The target is a Cro/CI family transcriptional regulator from Oceanospirillales.

Target sequence: MNTYQKLLKRFDGNKSRVAKALGISQPAVTQWKGVIPRSQADRVDELTGGEISIAEIVRDHRRARQVRDK

Starting nanobody, numbered sequentially along the chain: QVQLAETGGGLVQPGGARTLSCAASESGGRIVIEGWYRQAPGKPRELVAEIFFNGNTNYGDSLKGRFTISRDNAANTVNLQMNNLAPEDTALYYCNALGTRDRRLRRYWGQGTQVTVSS

Backbone model:
């Protein structure tokens, strides 16, 4: 389970709740395509009290980019 | 941890109004979402309204704009204003919070307050 899936689970699988908590639109969350962008890492870490950390988000983002590039 | 206390329930006539209040106390955590759910006899619990720490709100689909959620920072309460109440609004109303504790998001529930709409 990656950081996006953990975040979504903590908000009951509800993208709209995730979006409202972050102050962004639900379509923006959908555009993440299952990977939390680096630009949201600080906000997600703060929002979850560190349960989902910046380091974990950056690691997942890096792994997703490596798969896409090869 | 988060402790929730509901007030404002009771008997009300159809067409009437009522405000429910939820006082939240916390130690060692932060509240991310606070709101109200309701459960009528024989029905599943449903979202009524919720308010996020950043001020955003979300409402259940069945309310037809009759209910308003707001935060009173001075009183440290989240209030549900209910207008034009109908018998269909009869339910046990629960305060709910999503908050952090021990580096985890946890969900907390109040004991519930009954609202009964009848003539």
């Amino acid at each position: 389970m990656n950081t996006y899936q953990k975040l979504l689970k903590r908000f009951d699988g509800n993208k709209s709740r995730v979006a409202k908590a972050l102050g962004i639109s639900q379509p923006a969350v959908t555009q993440w395509k299952g990977v939390i962008p680096r630009s949201q890492a600080d906000r997600v870490d703060e929002l979850t009290g560190g349960e989902i950390s910046i380091a974990e988000i950056v690691r997942d983002h890096r792994r997703a980019r490596q798969v896409r590039d090869k | 941890q988060v402790q929730l206390a509901e007030t404002g329930g009771g008997l009300v006539q159809p067409g009437g109004a009522r405000t429910l209040s939820c006082a939240a106390s916390e130690s060692g955590g932060r509240i991310v979402i606070e709101g109200w759910y309701r459960q009528a006899p024989g029905k599943p619990r449903e979202l009524v309204a919720e308010i996020f720490f950043n001020g955003n709100t979300n409402y259940g689909d069945s309310l037809k704009g009759r209910f308003t959620i707001s935060r009173d920072n001075a009183a440290n309460t989240v209030n549900l204003q209910m207008n034009n109440l109908a018998p269909e609004d009869t339910a046990l109303y629960y305060c709910n919070a999503l908050g952090t504790r021990d580096r985890r998001l946890r969900r907390y529930w109040g004991q519930g307050t009954q609202v009964t709409v009848s003539s």

All structures and binding outcomes here are computed, and none has been measured.

## Round 1

Is Phe53Ile with Thr100Tyr harmful or helpful?

Prediction: Very harmful, apparently. In the starting binder, Phe53 in CDR2 rests against target Leu47, while Thr100 in CDR3 grazes target Leu47, Thr48 and Gly49. The variant has no reliable pose. Isoleucine may reach Leu47 poorly, or tyrosine may crowd its site.

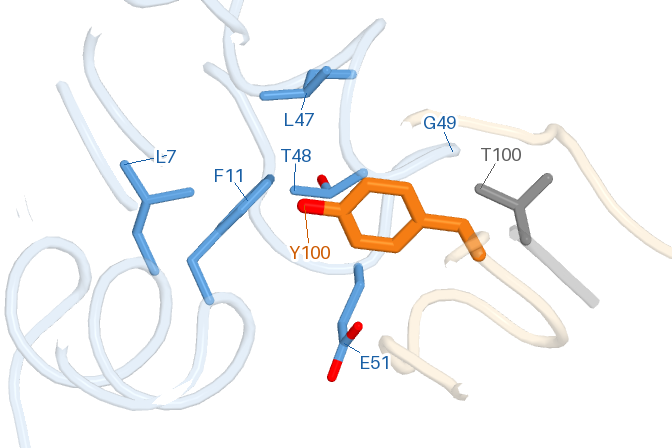
Thr100Tyr laid onto the earlier pose near target Leu47, Thr48 and Gly49, with the old side chain gray, the new one orange and target residues blue. In every panel, a dashed line is a polar contact in that particular model; a bond that most other predictions lack is treated as absent in the text.

## Round 2

Does the binder bind better with Phe52Tyr and Arg103Gly?

Prediction: No, far worse. Binder Phe52 in CDR2 lies against helical target residues Arg17, Lys20 and Ala21, and Arg103 in CDR3 hydrogen-bonds to the backbone of target Gly50. No convincing complex emerges. Tyrosine adds only a hydroxyl, whereas glycine removes a whole side chain and may loosen the loop.

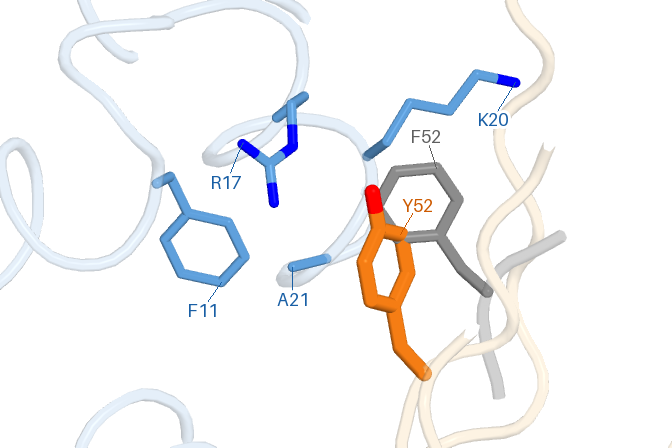
Phe52Tyr with target Phe11, Arg17, Lys20 and Ala21.

## Round 3

Do Phe52Tyr, Phe53His, Thr57Ile and Arg107Thr together reduce affinity?

Prediction: No, affinity seems to increase, and this becomes the current lead. Binder Tyr52 preserves the old ring's packing, which points to Arg103Gly as the problem in round 2. His53 still meets target Leu47, and this more polar residue adds a hydrogen bond to the backbone of target Ala21.

Binder Thr107 gives up a salt bridge to target Asp12 but ends a likely repulsion from target Arg17. Ile57 loses a backbone hydrogen bond to target Lys20, and the binder's framework Tyr37 loses its bond to Arg17. The gain belongs to the swaps as a group.

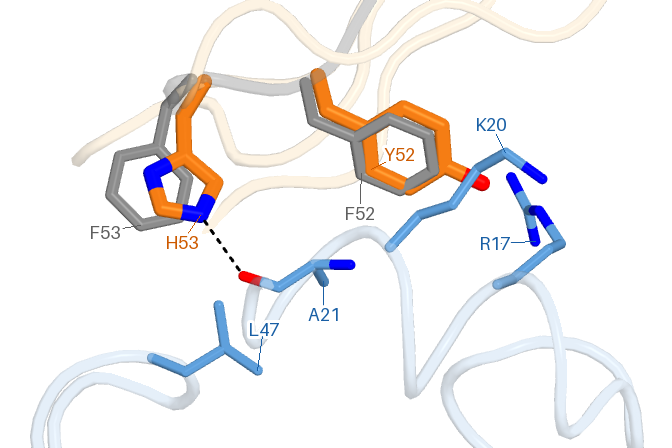
Phe52Tyr and Phe53His with target Arg17, Lys20, Ala21 and Leu47.

## Round 4

Should Tyr52Val with Leu105Ile be avoided?

Prediction: Yes, binding drops steeply, with no dependable pose. In the current lead, Leu105 in CDR3 nestles against target Arg10, Phe11 and Thr48, and its backbone bonds to target Glu51. Isoleucine branches closer to the backbone and may fit badly there, while valine probably cannot cover the target helix as binder Tyr52 does.

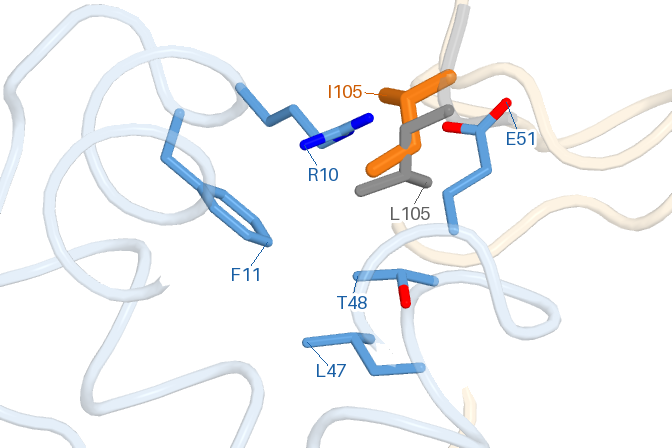
Leu105Ile with target Arg10, Phe11, Thr48 and Glu51.

## Round 5

Evaluate Tyr52Arg with Arg104Phe: better binder, worse binder, or equivalent?

Prediction: A much worse binder, which cannot be placed with confidence. Arginine at binder position 52 would replace a ring with a positive charge beside target Arg17 and Lys20. Binder Arg104 in CDR3 leans on target Glu51 and sits near target Arg10. Phenylalanine would remove the like-charge pairing with Arg10, but also any attraction to Glu51.

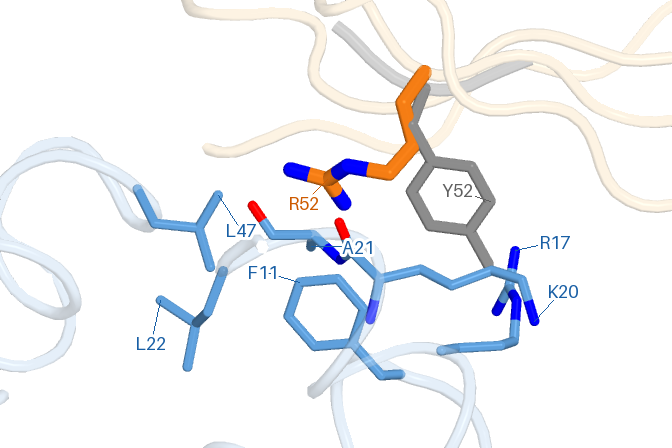
Tyr52Arg laid onto the earlier pose near target Arg17, Lys20 and Ala21.

## Round 6

Is combining Ile33Gln, Arg103His, Arg104His and Leu105His harmful or helpful?

Prediction: Severely harmful, it seems. Binder Ile33 in CDR1 and Leu105 both press on target Phe11, and binder residues 103 to 105 run along target Gly50 and Glu51. The variant finds no credible pose. Polar replacements plausibly suit Phe11 poorly, and histidines lack the reach of the arginines.

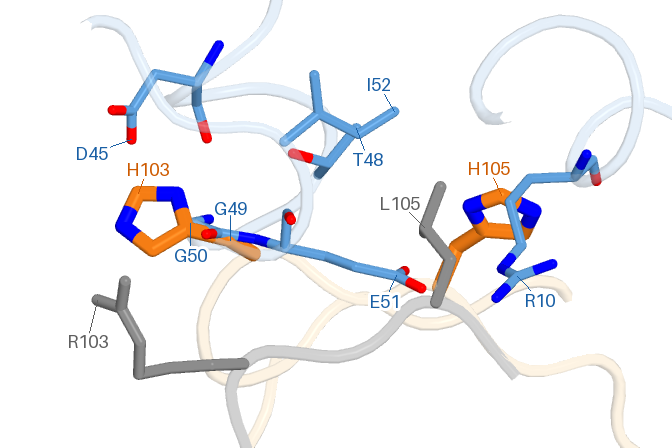
Leu105His and Arg103His laid onto the earlier pose near target Arg10, Thr48, Gly50 and Glu51.

## Round 7

Does the binder bind better with His53Arg and Arg103Gln?

Prediction: No, worse. Binder Arg53 only brushes target Glu46 and Leu47, losing histidine's packing and its bond to target Ala21. Binder Arg103 packs on target Gly50 and hydrogen-bonds to the Gly50 and Glu51 backbone, but Gln103 merely skims that region. Both new side chains can donate hydrogen bonds, so shape and reach probably matter too.

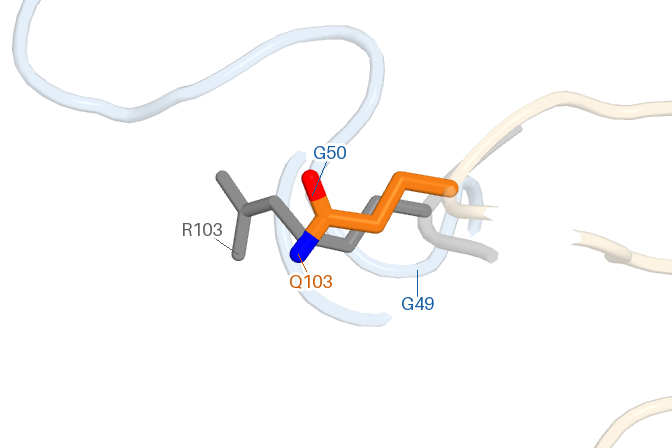
Arg103Gln with target Gly49 and Gly50.

## Round 8

Do Val32Leu, Asn58Tyr, Leu98Pro and Arg103Glu together reduce affinity?

Prediction: Yes, affinity seems to fall sharply, and the binder shifts position. Binder Val32 in CDR1 packs against target Phe11 and Leu47, but Leu32 holds no stable contact. Pro98 in CDR3 leaves Phe11 and just grazes target Arg10, and Glu103 disengages, perhaps repelled by target Glu51.

Binder Tyr58 in CDR2 keeps contact with target Lys20, adding packing on Arg17 and a hydrogen bond to Asn14. Elsewhere, binder Tyr52 moves from Arg17 to Phe11, Ile33 loses Phe11, and His53 loses its bond to target Ala21. The new contacts apparently cannot make up for the original fit.

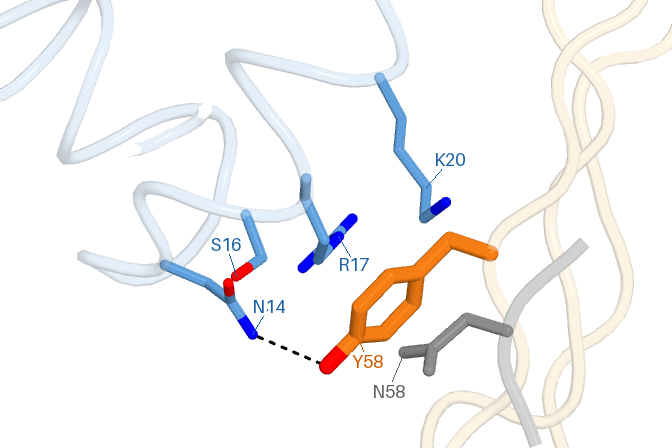
Asn58Tyr with target Asn14, Arg17 and Lys20.

## Round 9

Should Asn56Ile with Asn58Ala be avoided?

Prediction: No, it boosts binding and gives the new current lead. In the binder's CDR2, Ile56 trades asparagine's hydrogen bond to the backbone of target Lys20 for packing against that residue, and Ala58 keeps the Lys20 contact that Asn58 makes. Lysine has a long hydrocarbon stem, which may favor nonpolar neighbors. Neither swap is tested alone.

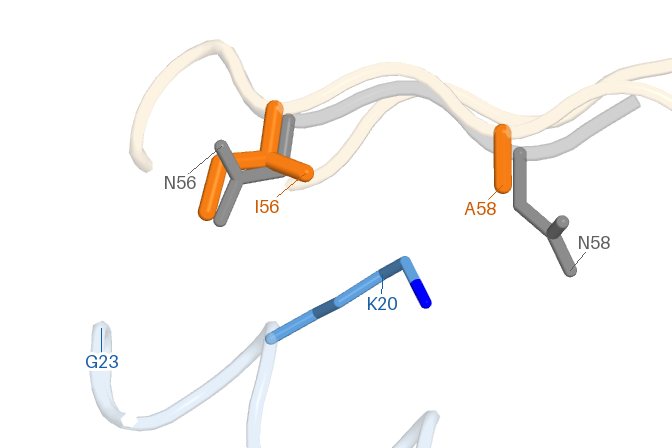
Asn56Ile and Asn58Ala with target Lys20 and Gly23.

## Round 10

Evaluate Arg30Ser, Glu50Leu, Arg104Ser and Leu105Val together: better, worse, or equivalent?

Prediction: Far worse, with no trustworthy pose. Binder Glu50 in CDR2 forms a salt bridge with target Arg17, which leucine cannot do, and Arg30 in CDR1 bonds to the backbone of target Glu46. The shorter Ser104 and Val105 may also fall short of target Glu51, Arg10 and Phe11. Any of these could contribute.

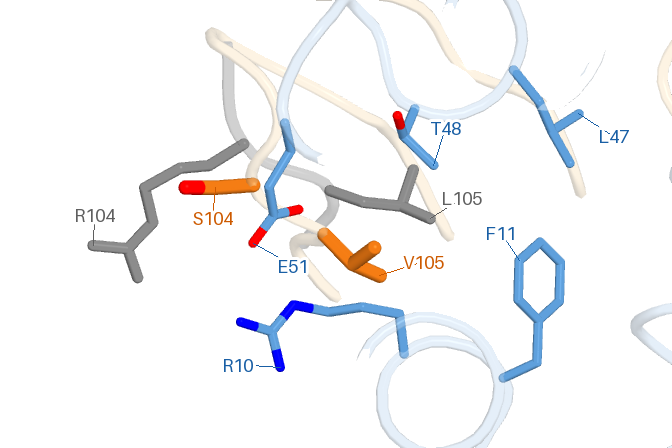
Leu105Val and Arg104Ser laid onto the earlier pose near target Arg10, Phe11 and Glu51.

## Round 11

Is combining Asn54Arg, Leu98Tyr and Arg104Gln harmful or helpful?

Prediction: Strongly harmful, apparently, and the pose is uncertain. Binder Asn54 in CDR2 hydrogen-bonds to the backbone of target Lys20, where a long, positive arginine may fit poorly. Tyrosine could be too bulky where binder Leu98 meets target Phe11, and Gln104 removes the positive charge beside target Glu51.

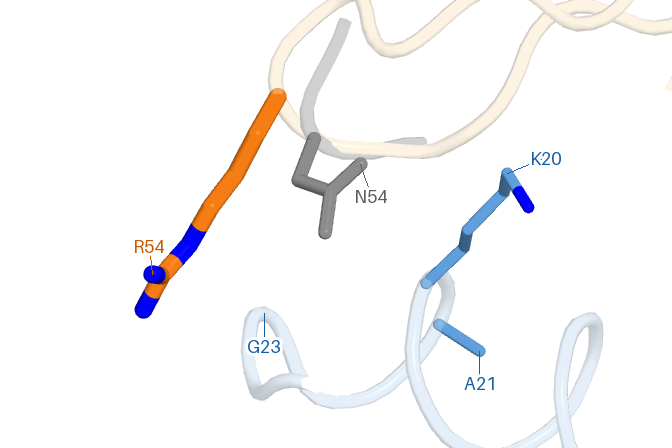
Asn54Arg laid onto the earlier pose near target Lys20, Ala21 and Gly23.

## Round 12

Does the binder bind better with Gly29Ala and Thr100Leu?

Prediction: No, worse. Binder position 29 in CDR1 has no lasting target contact before or after. Leu100 packs against target Thr48 and Gly49 as Thr100 does in the current lead, but binder Leu105 loses its backbone hydrogen bond to target Glu51. The larger side chain may nudge CDR3 out of alignment.

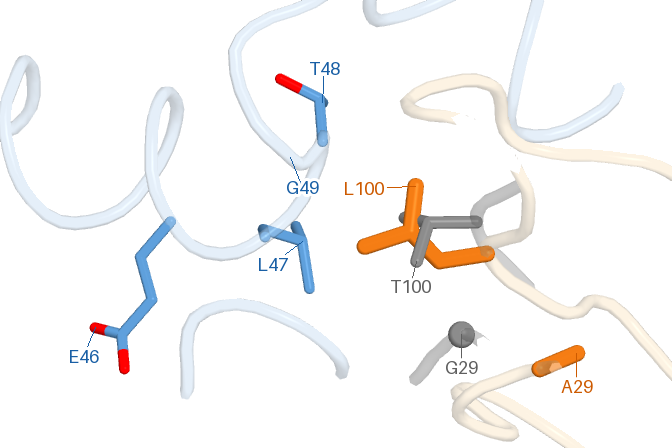
Thr100Leu and Gly29Ala with target Glu46, Leu47, Thr48 and Gly49.

## Round 13

Does Tyr52Ile with Arg104His reduce affinity?

Prediction: Yes, affinity seems to drop greatly, and no clear pose remains. Isoleucine is hydrophobic but lacks the flat face that binder Tyr52 lays against target Arg17, Lys20 and Ala21. Histidine is shorter than binder Arg104 and mostly uncharged, so it may suit target Glu51 less well.

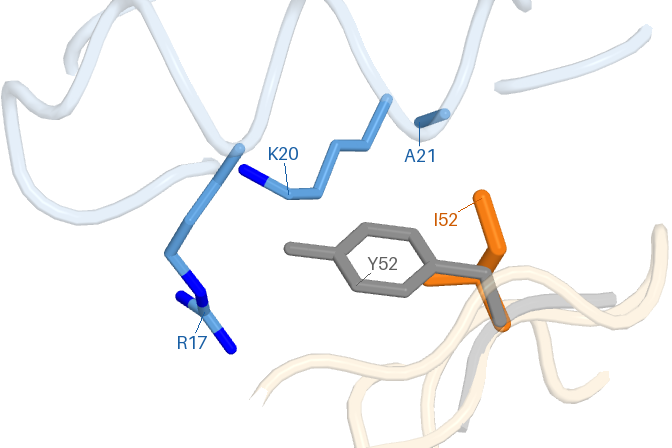
Tyr52Ile laid onto the earlier pose near target Arg17, Lys20 and Ala21.

## Round 14

Should the combination of Gly29Ala, Glu34Ile and Gly99Ala be avoided?

Prediction: No, it improves binding and becomes the current lead. Binder positions 29 and 34 in CDR1 and 99 in CDR3 make no sustained target contact before or after, so contacts do not explain the gain. The swaps might steady the binder's own loops. Since Ala29 is tolerated here, Thr100Leu is the likelier cause of the loss in round 12.

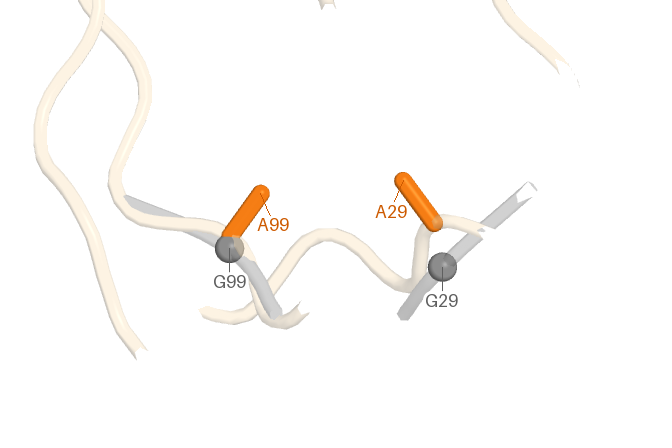
Gly29Ala and Gly99Ala, with no target residue close enough to draw.

## Round 15

Evaluate Val32Phe, Asn54Arg, Thr100Ser and Arg103Tyr together: better, worse, or equivalent?

Prediction: Much worse, with no settled placement. Phenylalanine may overfill the space binder Val32 occupies against target Phe11 and Leu47, while Ser100 offers less surface to target Thr48 and Gly49. Arg54 and Tyr103 also endanger hydrogen bonds to the backbone of target Lys20 and Gly50, respectively.

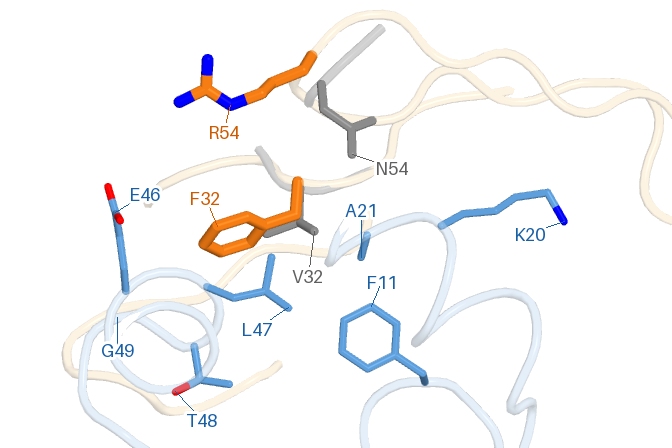
Asn54Arg and Val32Phe laid onto the earlier pose near target Phe11, Lys20, Ala21 and Leu47.

## Round 16

Is combining Tyr52Leu, Thr100Ser, Arg104Ser and Leu105Arg harmful or helpful?

Prediction: Very harmful, apparently, with no reliable complex. Arg105 would put a charge into binder Leu105's site against target Phe11, next to positive Arg10, and Leu52 removes the ring from the target helix. Ser100 trims the contact with target Thr48 and Gly49. Binder Arg104 only grazes target Thr48 and Glu51 in the current lead, so its loss may matter less.

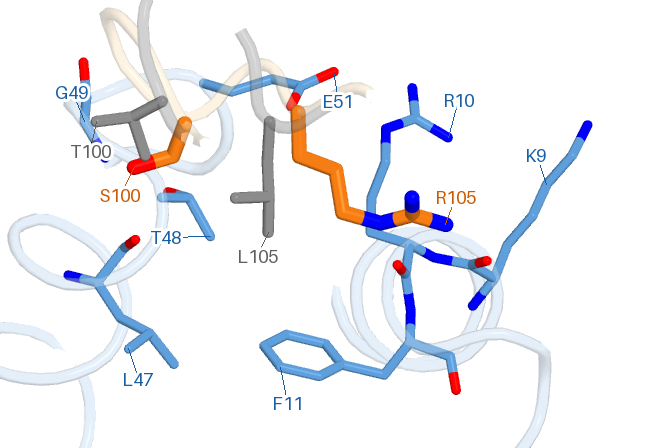
Leu105Arg and Thr100Ser laid onto the earlier pose near target Arg10, Phe11, Thr48 and Gly49.

## Round 17

Does the binder bind better with Tyr52Val and Asn54His?

Prediction: No, far worse, and the pose is again unresolved. Valine probably leaves a gap where binder Tyr52 covers target Arg17, Lys20 and Ala21, and histidine may not reproduce binder Asn54's bond to the Lys20 backbone. Val52 also features in round 4, which strengthens the suspicion without isolating it.

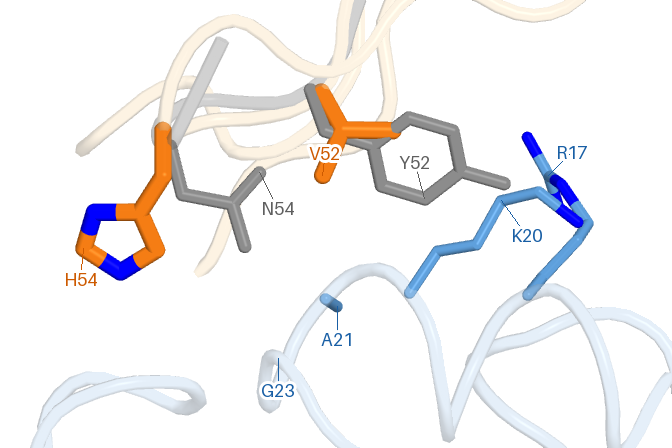
Tyr52Val and Asn54His laid onto the earlier pose near target Arg17, Lys20 and Ala21.

## The final design

The best design comes from round 14. It carries Gly29Ala, Glu34Ile, Phe52Tyr, Phe53His, Asn56Ile, Thr57Ile, Asn58Ala, Gly99Ala and Arg107Thr, has a confidently modelled interface, and is predicted to bind far better than the start.

Final sequence: QVQLAETGGGLVQPGGARTLSCAASESGARIVIIGWYRQAPGKPRELVAEIYHNGIIAYGDSLKGRFTISRDNAANTVNLQMNNLAPEDTALYYCNALATRDRRLRTYWGQGTQVTVSS

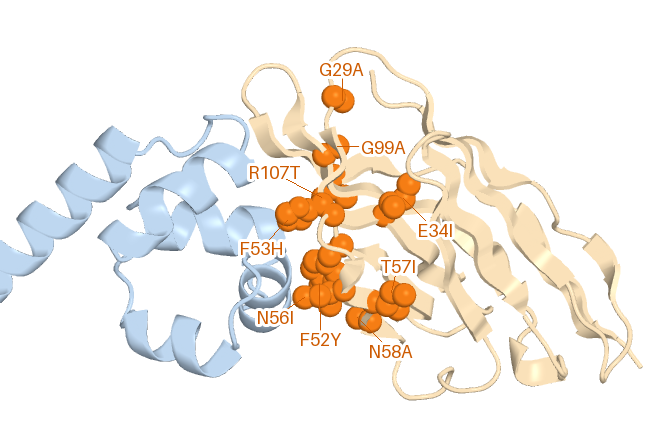
The whole final complex, with the target pale blue, the binder pale orange and side chains that differ from the start as orange spheres.

## What the target wants

Around target Phe11 and Leu47, the predictions favor medium-sized hydrophobic side chains: binder Val32, Ile33, Leu98 and Leu105. Along target Arg17, Lys20 and Ala21, they favor an aromatic ring at binder position 52, acidic Glu50 facing Arg17, and nonpolar Ile56 and Ala58 against Lys20.

The target's exposed backbone appears to want hydrogen-bond partners: binder His53 for Ala21, Asn54 for Lys20, Arg30 for Glu46, Arg103 for Gly50, and the Leu105 backbone for Glu51. Compact Thr100 suits target Thr48 and Gly49.

The predictions argue against losing the ring at binder position 52, adding positive charge near target Arg10, Arg17 or Lys20, changing the size of residue 100, and replacing Asn54 or any of residues 103 to 105. Every round combines swaps, so these preferences are inferred from patterns across variants.